The binder covers a largely helical surface of D-alanine--poly(phosphoribitol) ligase subunit 2 from Actinomycetes, where methionine, isoleucine and valine side chains lie alongside several glutamates and aspartates. The binder is a nanobody, with three variable loops, CDR1 to CDR3, on a conserved framework. All structures and outcomes described here are computed predictions, not experimental results.

Target sequence: MTTTDVSWDAGFEQLLTSVLPRVTSPLDPALDLKAVGLDSMATIELLVRLEDQYDLEIPEGQLTGATFATPGALWAVLAAQRAGARA

Starting nanobody: QLQLVESGGGLVQPGGSLRLSCEASGFTVSNALMGWYRQAPGKQRELVAFILREGTTGYADSVKGRFTISRDNAKNTVYLQMNSLRPEDTAIYYCAASGRVGGRKRRYWGKGTPVTVSS

The predicted pose of the binder on its target:
Amino acid sequence: MTTTDVSWDAGFEQLLTSVLPRVTSPLDPALDLKAVGLDSMATIELLVRLEDQYDLEIPEGQLTGATFATPGALWAVLAAQRAGARA
Amino acid sequence: QLQLVESGGGLVQPGGSLRLSCEASGFTVSNALMGWYRQAPGKQRELVAFILREGTTGYADSVKGRFTISRDNAKNTVYLQMNSLRPEDTAIYYCAASGRVGGRKRRYWGKGTPVTVSS
Repeated sequence: MTTTDVSWDAGFEQLLTSVLPRVTSPLDPALDLKAVGLDSMATIELLVRLEDQYDLEIPEGQLTGATFATPGALWAVLAAQRAGARA
Repeated sequence: QLQLVESGGGLVQPGGSLRLSCEASGFTVSNALMGWYRQAPGKQRELVAFILREGTTGYADSVKGRFTISRDNAKNTVYLQMNSLRPEDTAIYYCAASGRVGGRKRRYWGKGTPVTVSS
């Protein structure tokens, strides 16, 4: 059994729970975000808040259903953007 | 200085139409995620329509098929065409710009334009 390498701070969890009131702590990296209320409008609000909180811009090519499918997928894209910005 | 100025609100009967305008200064509207929000009395501000930098649009279920967001880059203006208006559409409508557009903040708001739908 493998422990996931996904590591996010409490701010990421707090932001997701604030946009999606049916989400509770602890945040499951495999949670189906659409099933708990992430529609297109909520996706845009989440995107705007994430870009502001982490001071980054998610490329338009990564604004996909796959990116926003689960907290794990979303964090992976954010982590990649943060690593690229520092490079 | 970055500004958004809404116009086009007013009083209209149920079933009528209005076109809201949001003129931007200090940045180019096609470089931002642009959105229309509304706030009815006693309610929280809600996103009703958005347009991405690449042009993809989206709408809240309550306005789909009745409202259309569009962008005119030559006038640096975003529009909200509102058709088949209902009393529940009564609200102050706000334009918002999100993304890094040259200022310190990642989101900018207009002052709002009131819309009243009443007989």

Numbering is sequential along each chain and follows no antibody scheme. Residues belong to the binder unless identified as the target's. Each design is made from, and compared with, the best sequence so far, called the parent sequence.

## Design 1

The predicted affinity of the Y59L/K105S variant, set against the starting nanobody, comes out ahead. In CDR3, Lys105 has no stable contact, whereas Ser105 rests against target Glu51 and Asp55, hydrogen-bonds through its backbone to that aspartate, and bonds to the backbone of target Leu56. Arg104 gains a salt bridge and a hydrogen bond to target Asp52, while Arg106 loses its contacts. Position 59 in CDR2 only grazes target Met41 either way, so the smaller residue at 105 may be letting CDR3 settle differently. Both substitutions are carried forward.

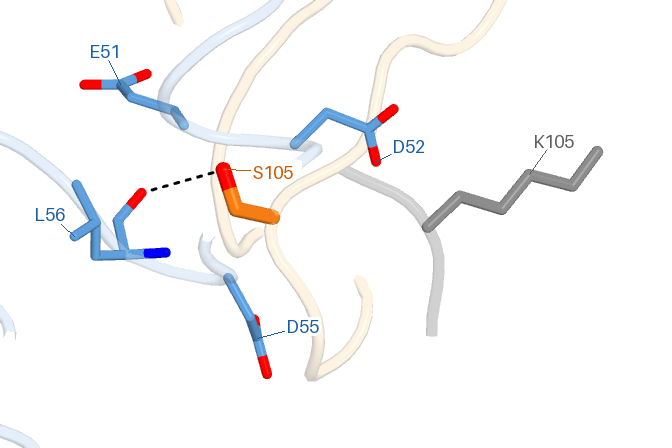
K105S near target Glu51, Asp52, Asp55 and Leu56 (blue), with the old side chain (gray) superimposed on the pose of the new (orange). Dashes in these pictures mark polar contacts in a single prediction; the text counts only contacts that most of the models share.

## Design 2

Here E54D/G58E/S105D is evaluated, and the result is predicted to bind far more loosely than the parent sequence. No reliable binding arrangement emerges. Asp105 would replace a neutral serine beside target Glu51 and Asp55, so charge repulsion is plausible, although the two CDR2 substitutions may contribute.

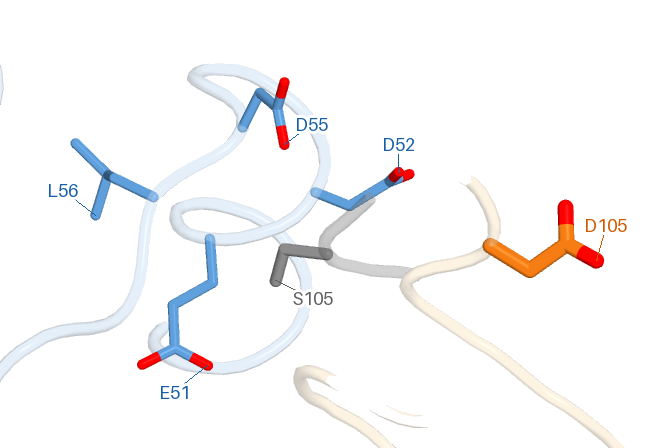
S105D superimposed on the parent pose, with target Glu51, Asp52, Asp55 and Leu56.

## Design 3

What G58D/S98Y produces is essentially unaltered predicted binding. Gly58 only brushes target Met41, whereas Asp58 hydrogen-bonds to target Ser40. In CDR3, Tyr98 keeps the serine's contact with target Val48 and adds a hydrogen bond to target Glu51. Losses may offset these gains, since Arg53 no longer lies against target Glu57, nor Ser105 against target Asp55. Neither substitution is kept.

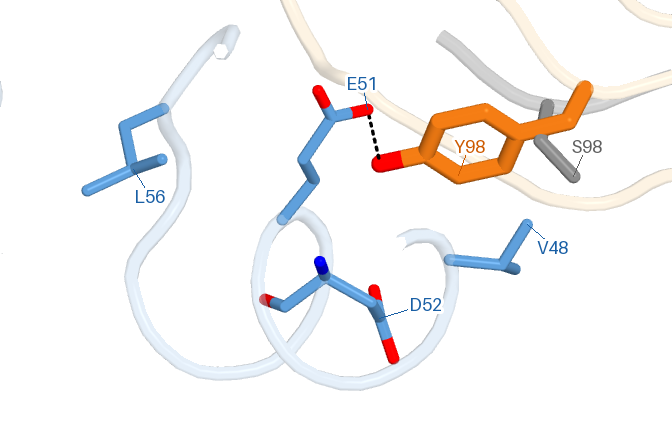
S98Y with target Val48, Glu51, Asp52 and Leu56.

## Design 4

With E54S/S98Q/G99L, the binder is predicted to hold the target about as tightly as the parent sequence does. Ser54 replaces a like-charge encounter with target Glu60 by a hydrogen bond, Gln98 adds a bond to the backbone of target Val48, and position 99 remains without a stable partner. However, Arg104 releases target Asp52 and Ser105 loses its packing against target Asp55, perhaps cancelling the benefit. The parent sequence stands.

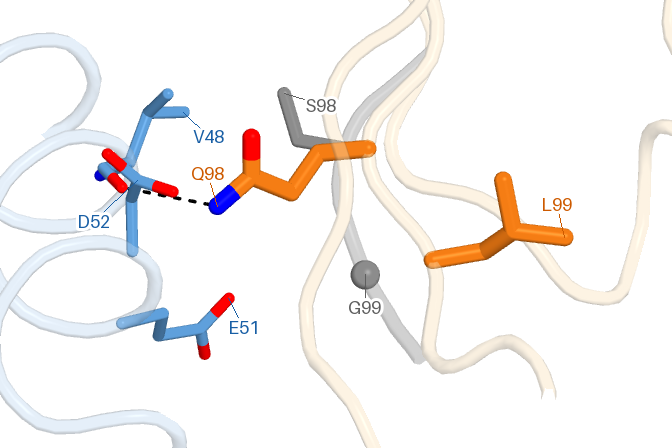
S98Q and G99L with target Val48, Glu51 and Asp52.

## Design 5

The E54R/G58D/G99L variant's computed affinity, compared with that of the parent sequence, is higher. Glu54 places a negative charge beside target Glu60, and Arg54 turns that pairing into a salt bridge, adding a backbone hydrogen bond. Asp58 again bonds to target Ser40, and Leu99 makes no lasting contact. Arg53, Arg100 and Arg104 give up some interactions. Charge reversal is an attractive explanation, but its effect is not isolated. All three substitutions join the parent sequence.

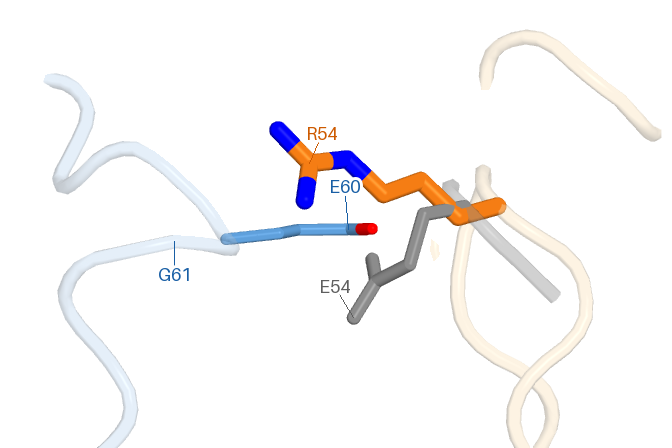
E54R with target Glu60 and Gly61.

## Design 6

The modelled affinity of the L59Y variant, set against the parent sequence, comes out about even. The restored tyrosine, like the leucine, only skims target Met41. This indifference suggests that K105S supplies the gain in Design 1. Leu59 stays.

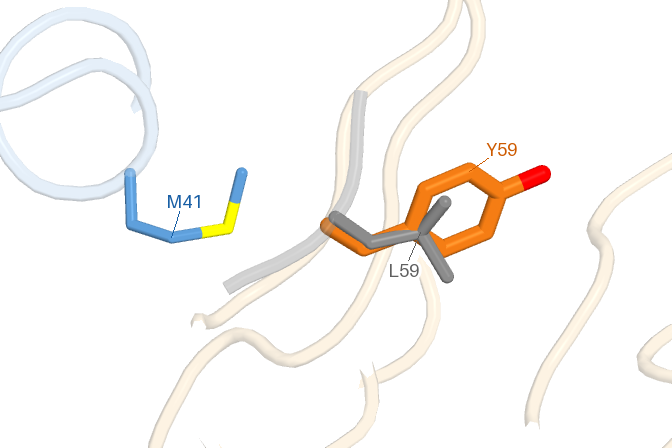
L59Y with target Met41.

## Design 7

The pair under evaluation is R100K/R107S, and it gives a far looser predicted binder than the parent sequence. Lys100 lies against target Glu57 just as the arginine does. Arg107, however, forms a salt bridge with target Glu45 and leans on target Val48, whereas serine scarcely reaches the valine and loses the bridge. Framework Tyr37 also loses its hydrogen bond to target Glu45. The damage therefore probably comes from R107S, and the pair is discarded.

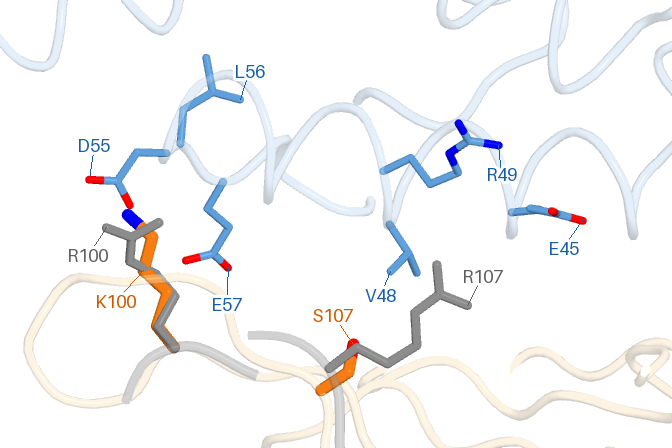
R100K and R107S with target Glu45, Val48, Arg49, Asp55 and Glu57.

## Design 8

What F50V/S105M produces is weaker predicted binding. In CDR2, the Phe50 ring spans target Ser40, Met41 and Ile44, while valine reaches only the isoleucine. Met105 touches target Glu51, Leu56 and Glu57 but lacks the serine's hydrogen bond to the leucine backbone. Elsewhere, Arg100 gains a salt bridge to target Glu57, and Asp61 approaches the like charge of target Asp39. Either substitution could account for the decline, and neither is kept.

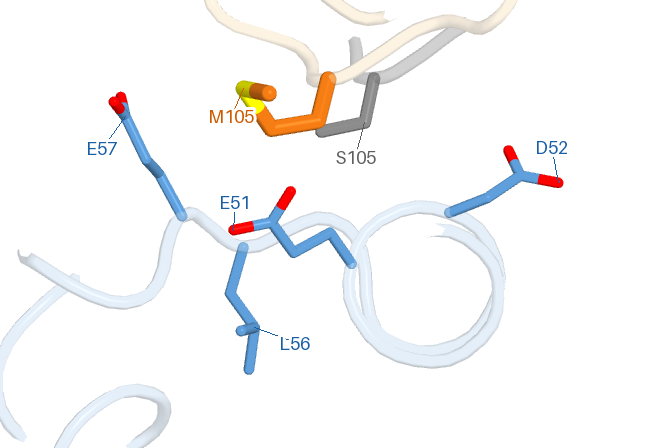
S105M with target Glu51, Asp52, Leu56 and Glu57.

## Design 9

With N31D/R54S/S98F, the binder is expected to bind about as tightly as the parent sequence. Position 31 in CDR1 has no stable contact before or after. Ser54 keeps the backbone hydrogen bond to target Glu60 but loses the salt bridge, while Phe98 extends from target Val48 to Glu51. Arg100 replaces Arg53 in pairing with target Glu57, and Ser105 loses its bond to target Leu56. Added packing may balance the lost polar contacts. The parent sequence is retained.

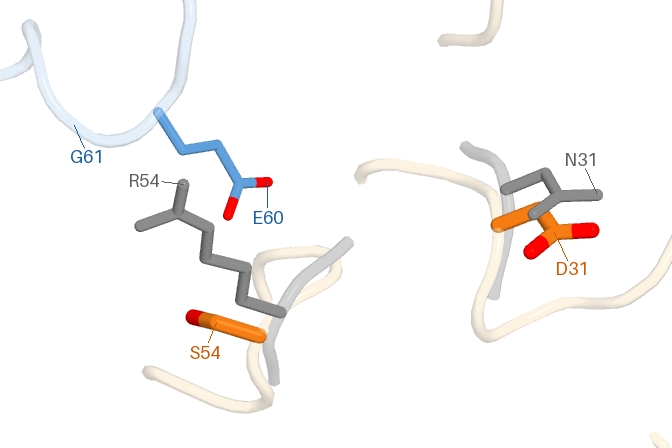
R54S and N31D with target Glu60 and Gly61.

## Design 10

The D58H/R104Y variant's predicted affinity, compared with that of the parent sequence, is much lower. It cannot be placed on the target with confidence. In the parent sequence, Asp58 hydrogen-bonds to target Ser40 and Arg104 lies against target Asp55. A ring may fit poorly at either site, or the loss of positive charge may matter. Both substitutions are dropped.

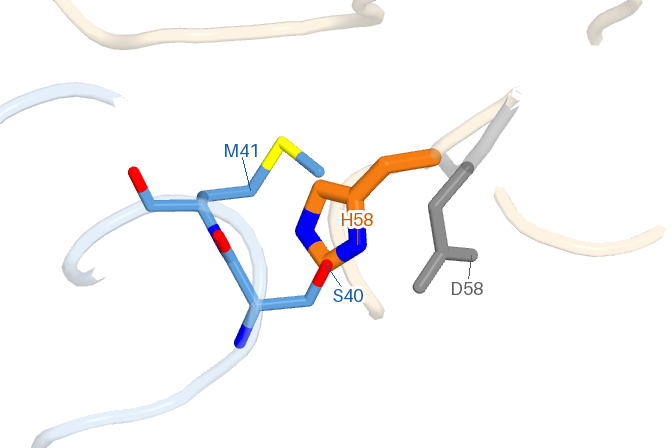
D58H superimposed on the parent pose, with target Ser40 and Met41.

## Design 11

The computed affinity of the D58T/L59P/S105D variant comes out far behind that of the parent sequence. Without a dependable model of this complex, causes can only be inferred. Threonine may lose the bond to target Ser40, proline may distort the CDR2 backbone, and Asp105 would again face target Glu51. None is carried forward.

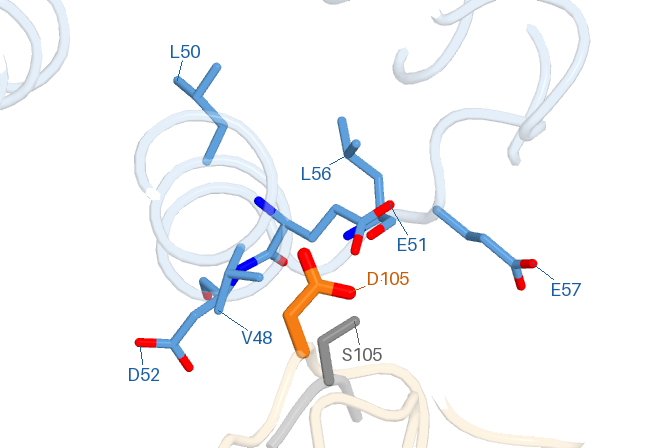
S105D superimposed on the parent pose, with target Val48, Glu51, Asp52, Leu56 and Glu57.

## Design 12

It is S98A alone that is evaluated, and the result is a tighter predicted binder than the parent sequence. Serine and alanine both sit against target Val48, and removing the hydroxyl plausibly gives that nonpolar side chain a better-matched neighbour without adding bulk. Arg104 also regains its hydrogen bond to the backbone of target Asp52. Ala98 enters the parent sequence.

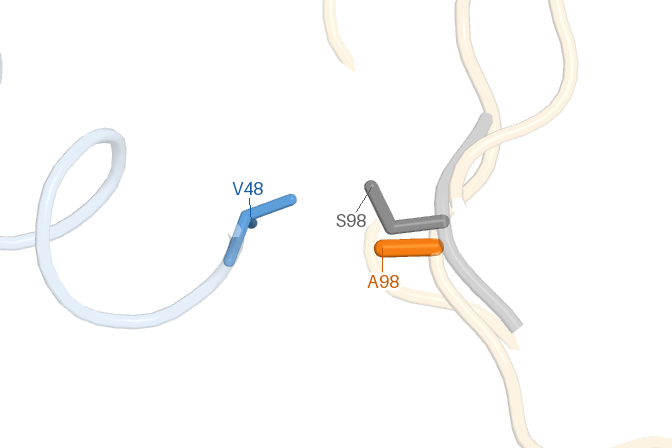
S98A with target Val48.

## Design 13

What L52Y produces is much weaker predicted binding. Leu52 in CDR2 rests against target Glu60, the residue also held by Arg53 and Arg54, and with tyrosine no convincing complex forms. The loss belongs to this single substitution, possibly because the larger, rigid ring cannot fit the leucine's space. Leu52 stays.

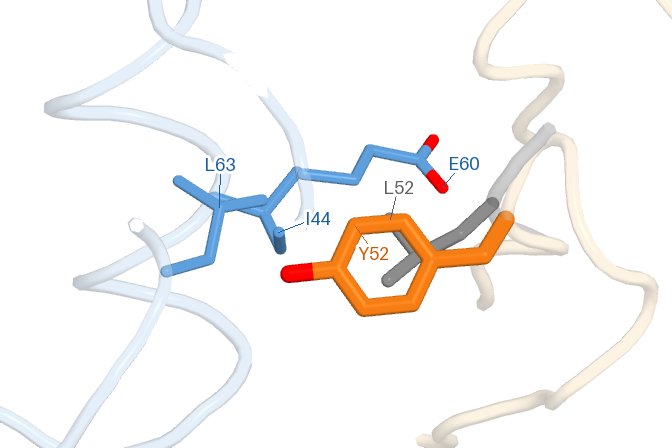
L52Y superimposed on the parent pose, with target Ile44, Glu60 and Leu63.

## Design 14

With S105G/R107Y, the binder is predicted to bind far less tightly. Its position on the target is uncertain. Glycine removes the side chain that sits by target Glu51 and Leu56 and may loosen CDR3, while uncharged tyrosine cannot reproduce the salt bridge from Arg107 to target Glu45. The parent sequence is unchanged.

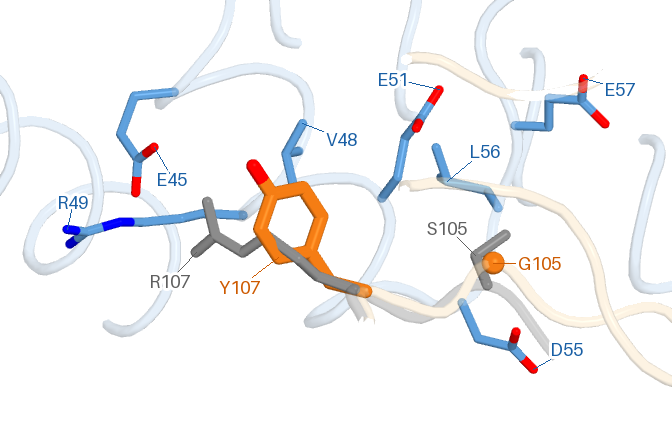
R107Y and S105G superimposed on the parent pose, with target Glu45, Val48, Glu51, Asp55 and Leu56.

## Design 15

The L52V/S105R variant's modelled affinity, compared with that of the parent sequence, is much lower. Its contacts cannot be reliably assigned. Valine may fall short of target Glu60, and arginine, despite a charge that suits target Glu51 and Asp55, may be too long to sit where serine bonds to the target backbone. Neither is adopted.

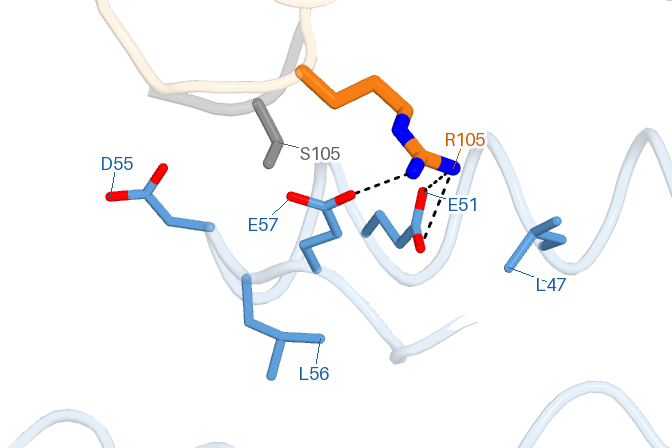
S105R with target Leu47, Glu51, Asp55, Leu56 and Glu57.

## Design 16

The predicted affinity of the L52A/L59D/R107Y variant, set against the parent sequence, comes out far behind. No well-defined complex results. Alanine removes most of the side chain that meets target Glu60, Asp59 adds negative charge against an acidic target, and Tyr107 forfeits the charge pairing with target Glu45. These possible causes cannot be separated, and the variant is set aside.

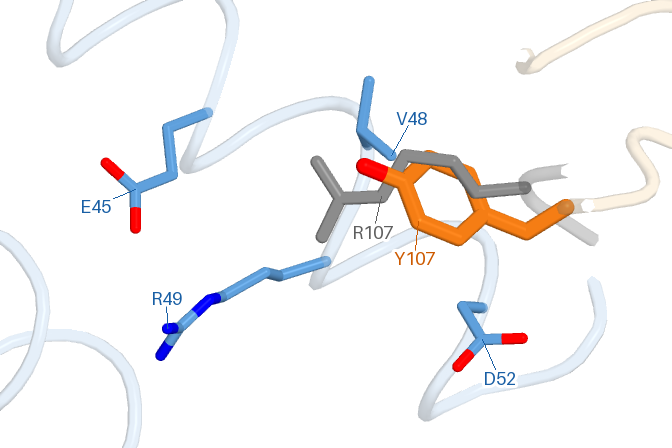
R107Y with target Glu45, Val48, Arg49 and Asp52.

## Design 17

The substitution evaluated is R106K, and the resulting binder is predicted to be about as tight as the parent sequence. Although its CDR3 neighbours engage the target, position 106 makes no persistent contact as either arginine or lysine, and the charge is conserved. Arg106 remains.

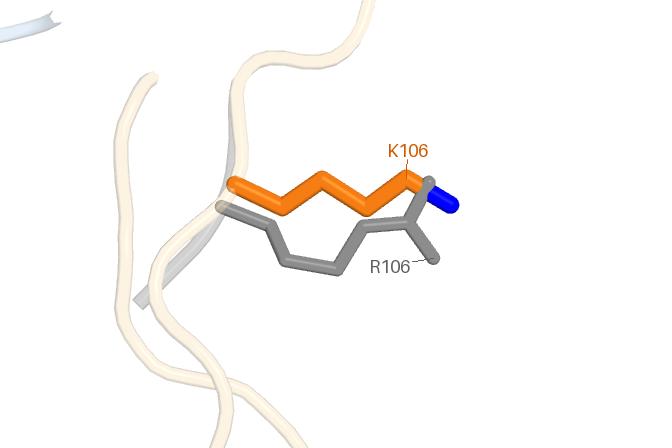
R106K, with no target residue near enough to be drawn.

## Design 18

What L52I/D58R/R107I produces is far weaker computed binding. No trustworthy arrangement is found. Ile52 changes the branching beside target Glu60, Arg58 puts a long cation where aspartate bonds to target Ser40, and Ile107 offers no charge to target Glu45. Any of these could contribute, and none is kept.

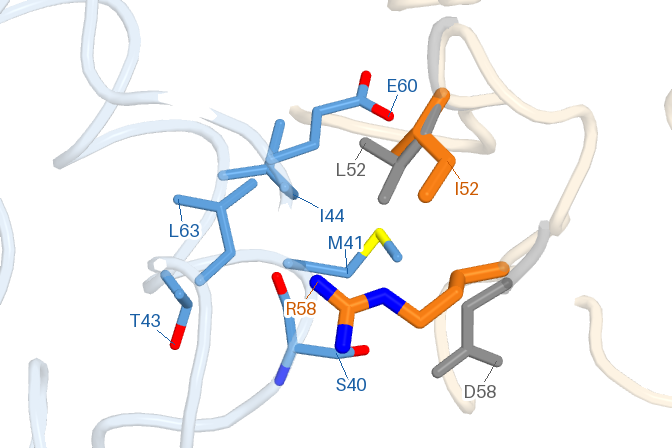
D58R and L52I superimposed on the parent pose, with target Ser40, Met41, Ile44 and Glu60.

## What the target wants

The best design overall is Design 12, which carries E54R/G58D/Y59L/S98A/G99L/K105S. It is predicted to bind far better than the starting nanobody, with moderate confidence in the modelled interface.

Final sequence: QLQLVESGGGLVQPGGSLRLSCEASGFTVSNALMGWYRQAPGKQRELVAFILRRGTTDLADSVKGRFTISRDNAKNTVYLQMNSLRPEDTAIYYCAAALRVGGRSRRYWGKGTPVTVSS

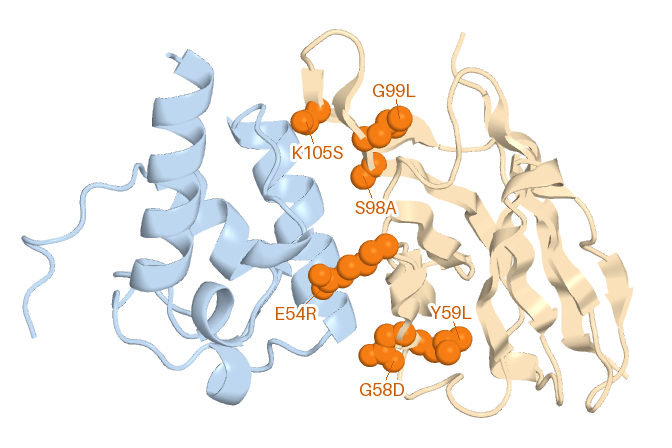
The final complex, with the target pale blue, the binder pale orange and the side chains that differ from the start as orange spheres.

The predictions favor a nonpolar centre bordered by positive charge. Leu33, Leu47, Phe50 and Ala60 together cover target Met41 and Ile44, and Ala98 meets target Val48. Alanine improves on serine at 98, whereas designs with larger residues there only break even. Arg107 and Tyr37 hold target Glu45, Arg53 and Arg54 hold target Glu60, and Arg100 and Arg104 engage target Asp55, although a design with serine at 54 also holds its own.

Fit appears to matter alongside charge. The favored residues are leucine at 52, aspartate at 58 for its hydrogen bond to target Ser40, and a small, neutral serine at 105 for its bond to the target backbone. Position 59 accepts leucine or tyrosine, and position 106 arginine or lysine.

The predictions argue directly against tyrosine at 52. On the less certain evidence of combined substitutions, they also disfavor other replacements of Leu52, removing Arg107, shrinking Phe50, exchanging Asp58 for histidine, threonine or arginine, and placing a charged residue, a long side chain or glycine at 105.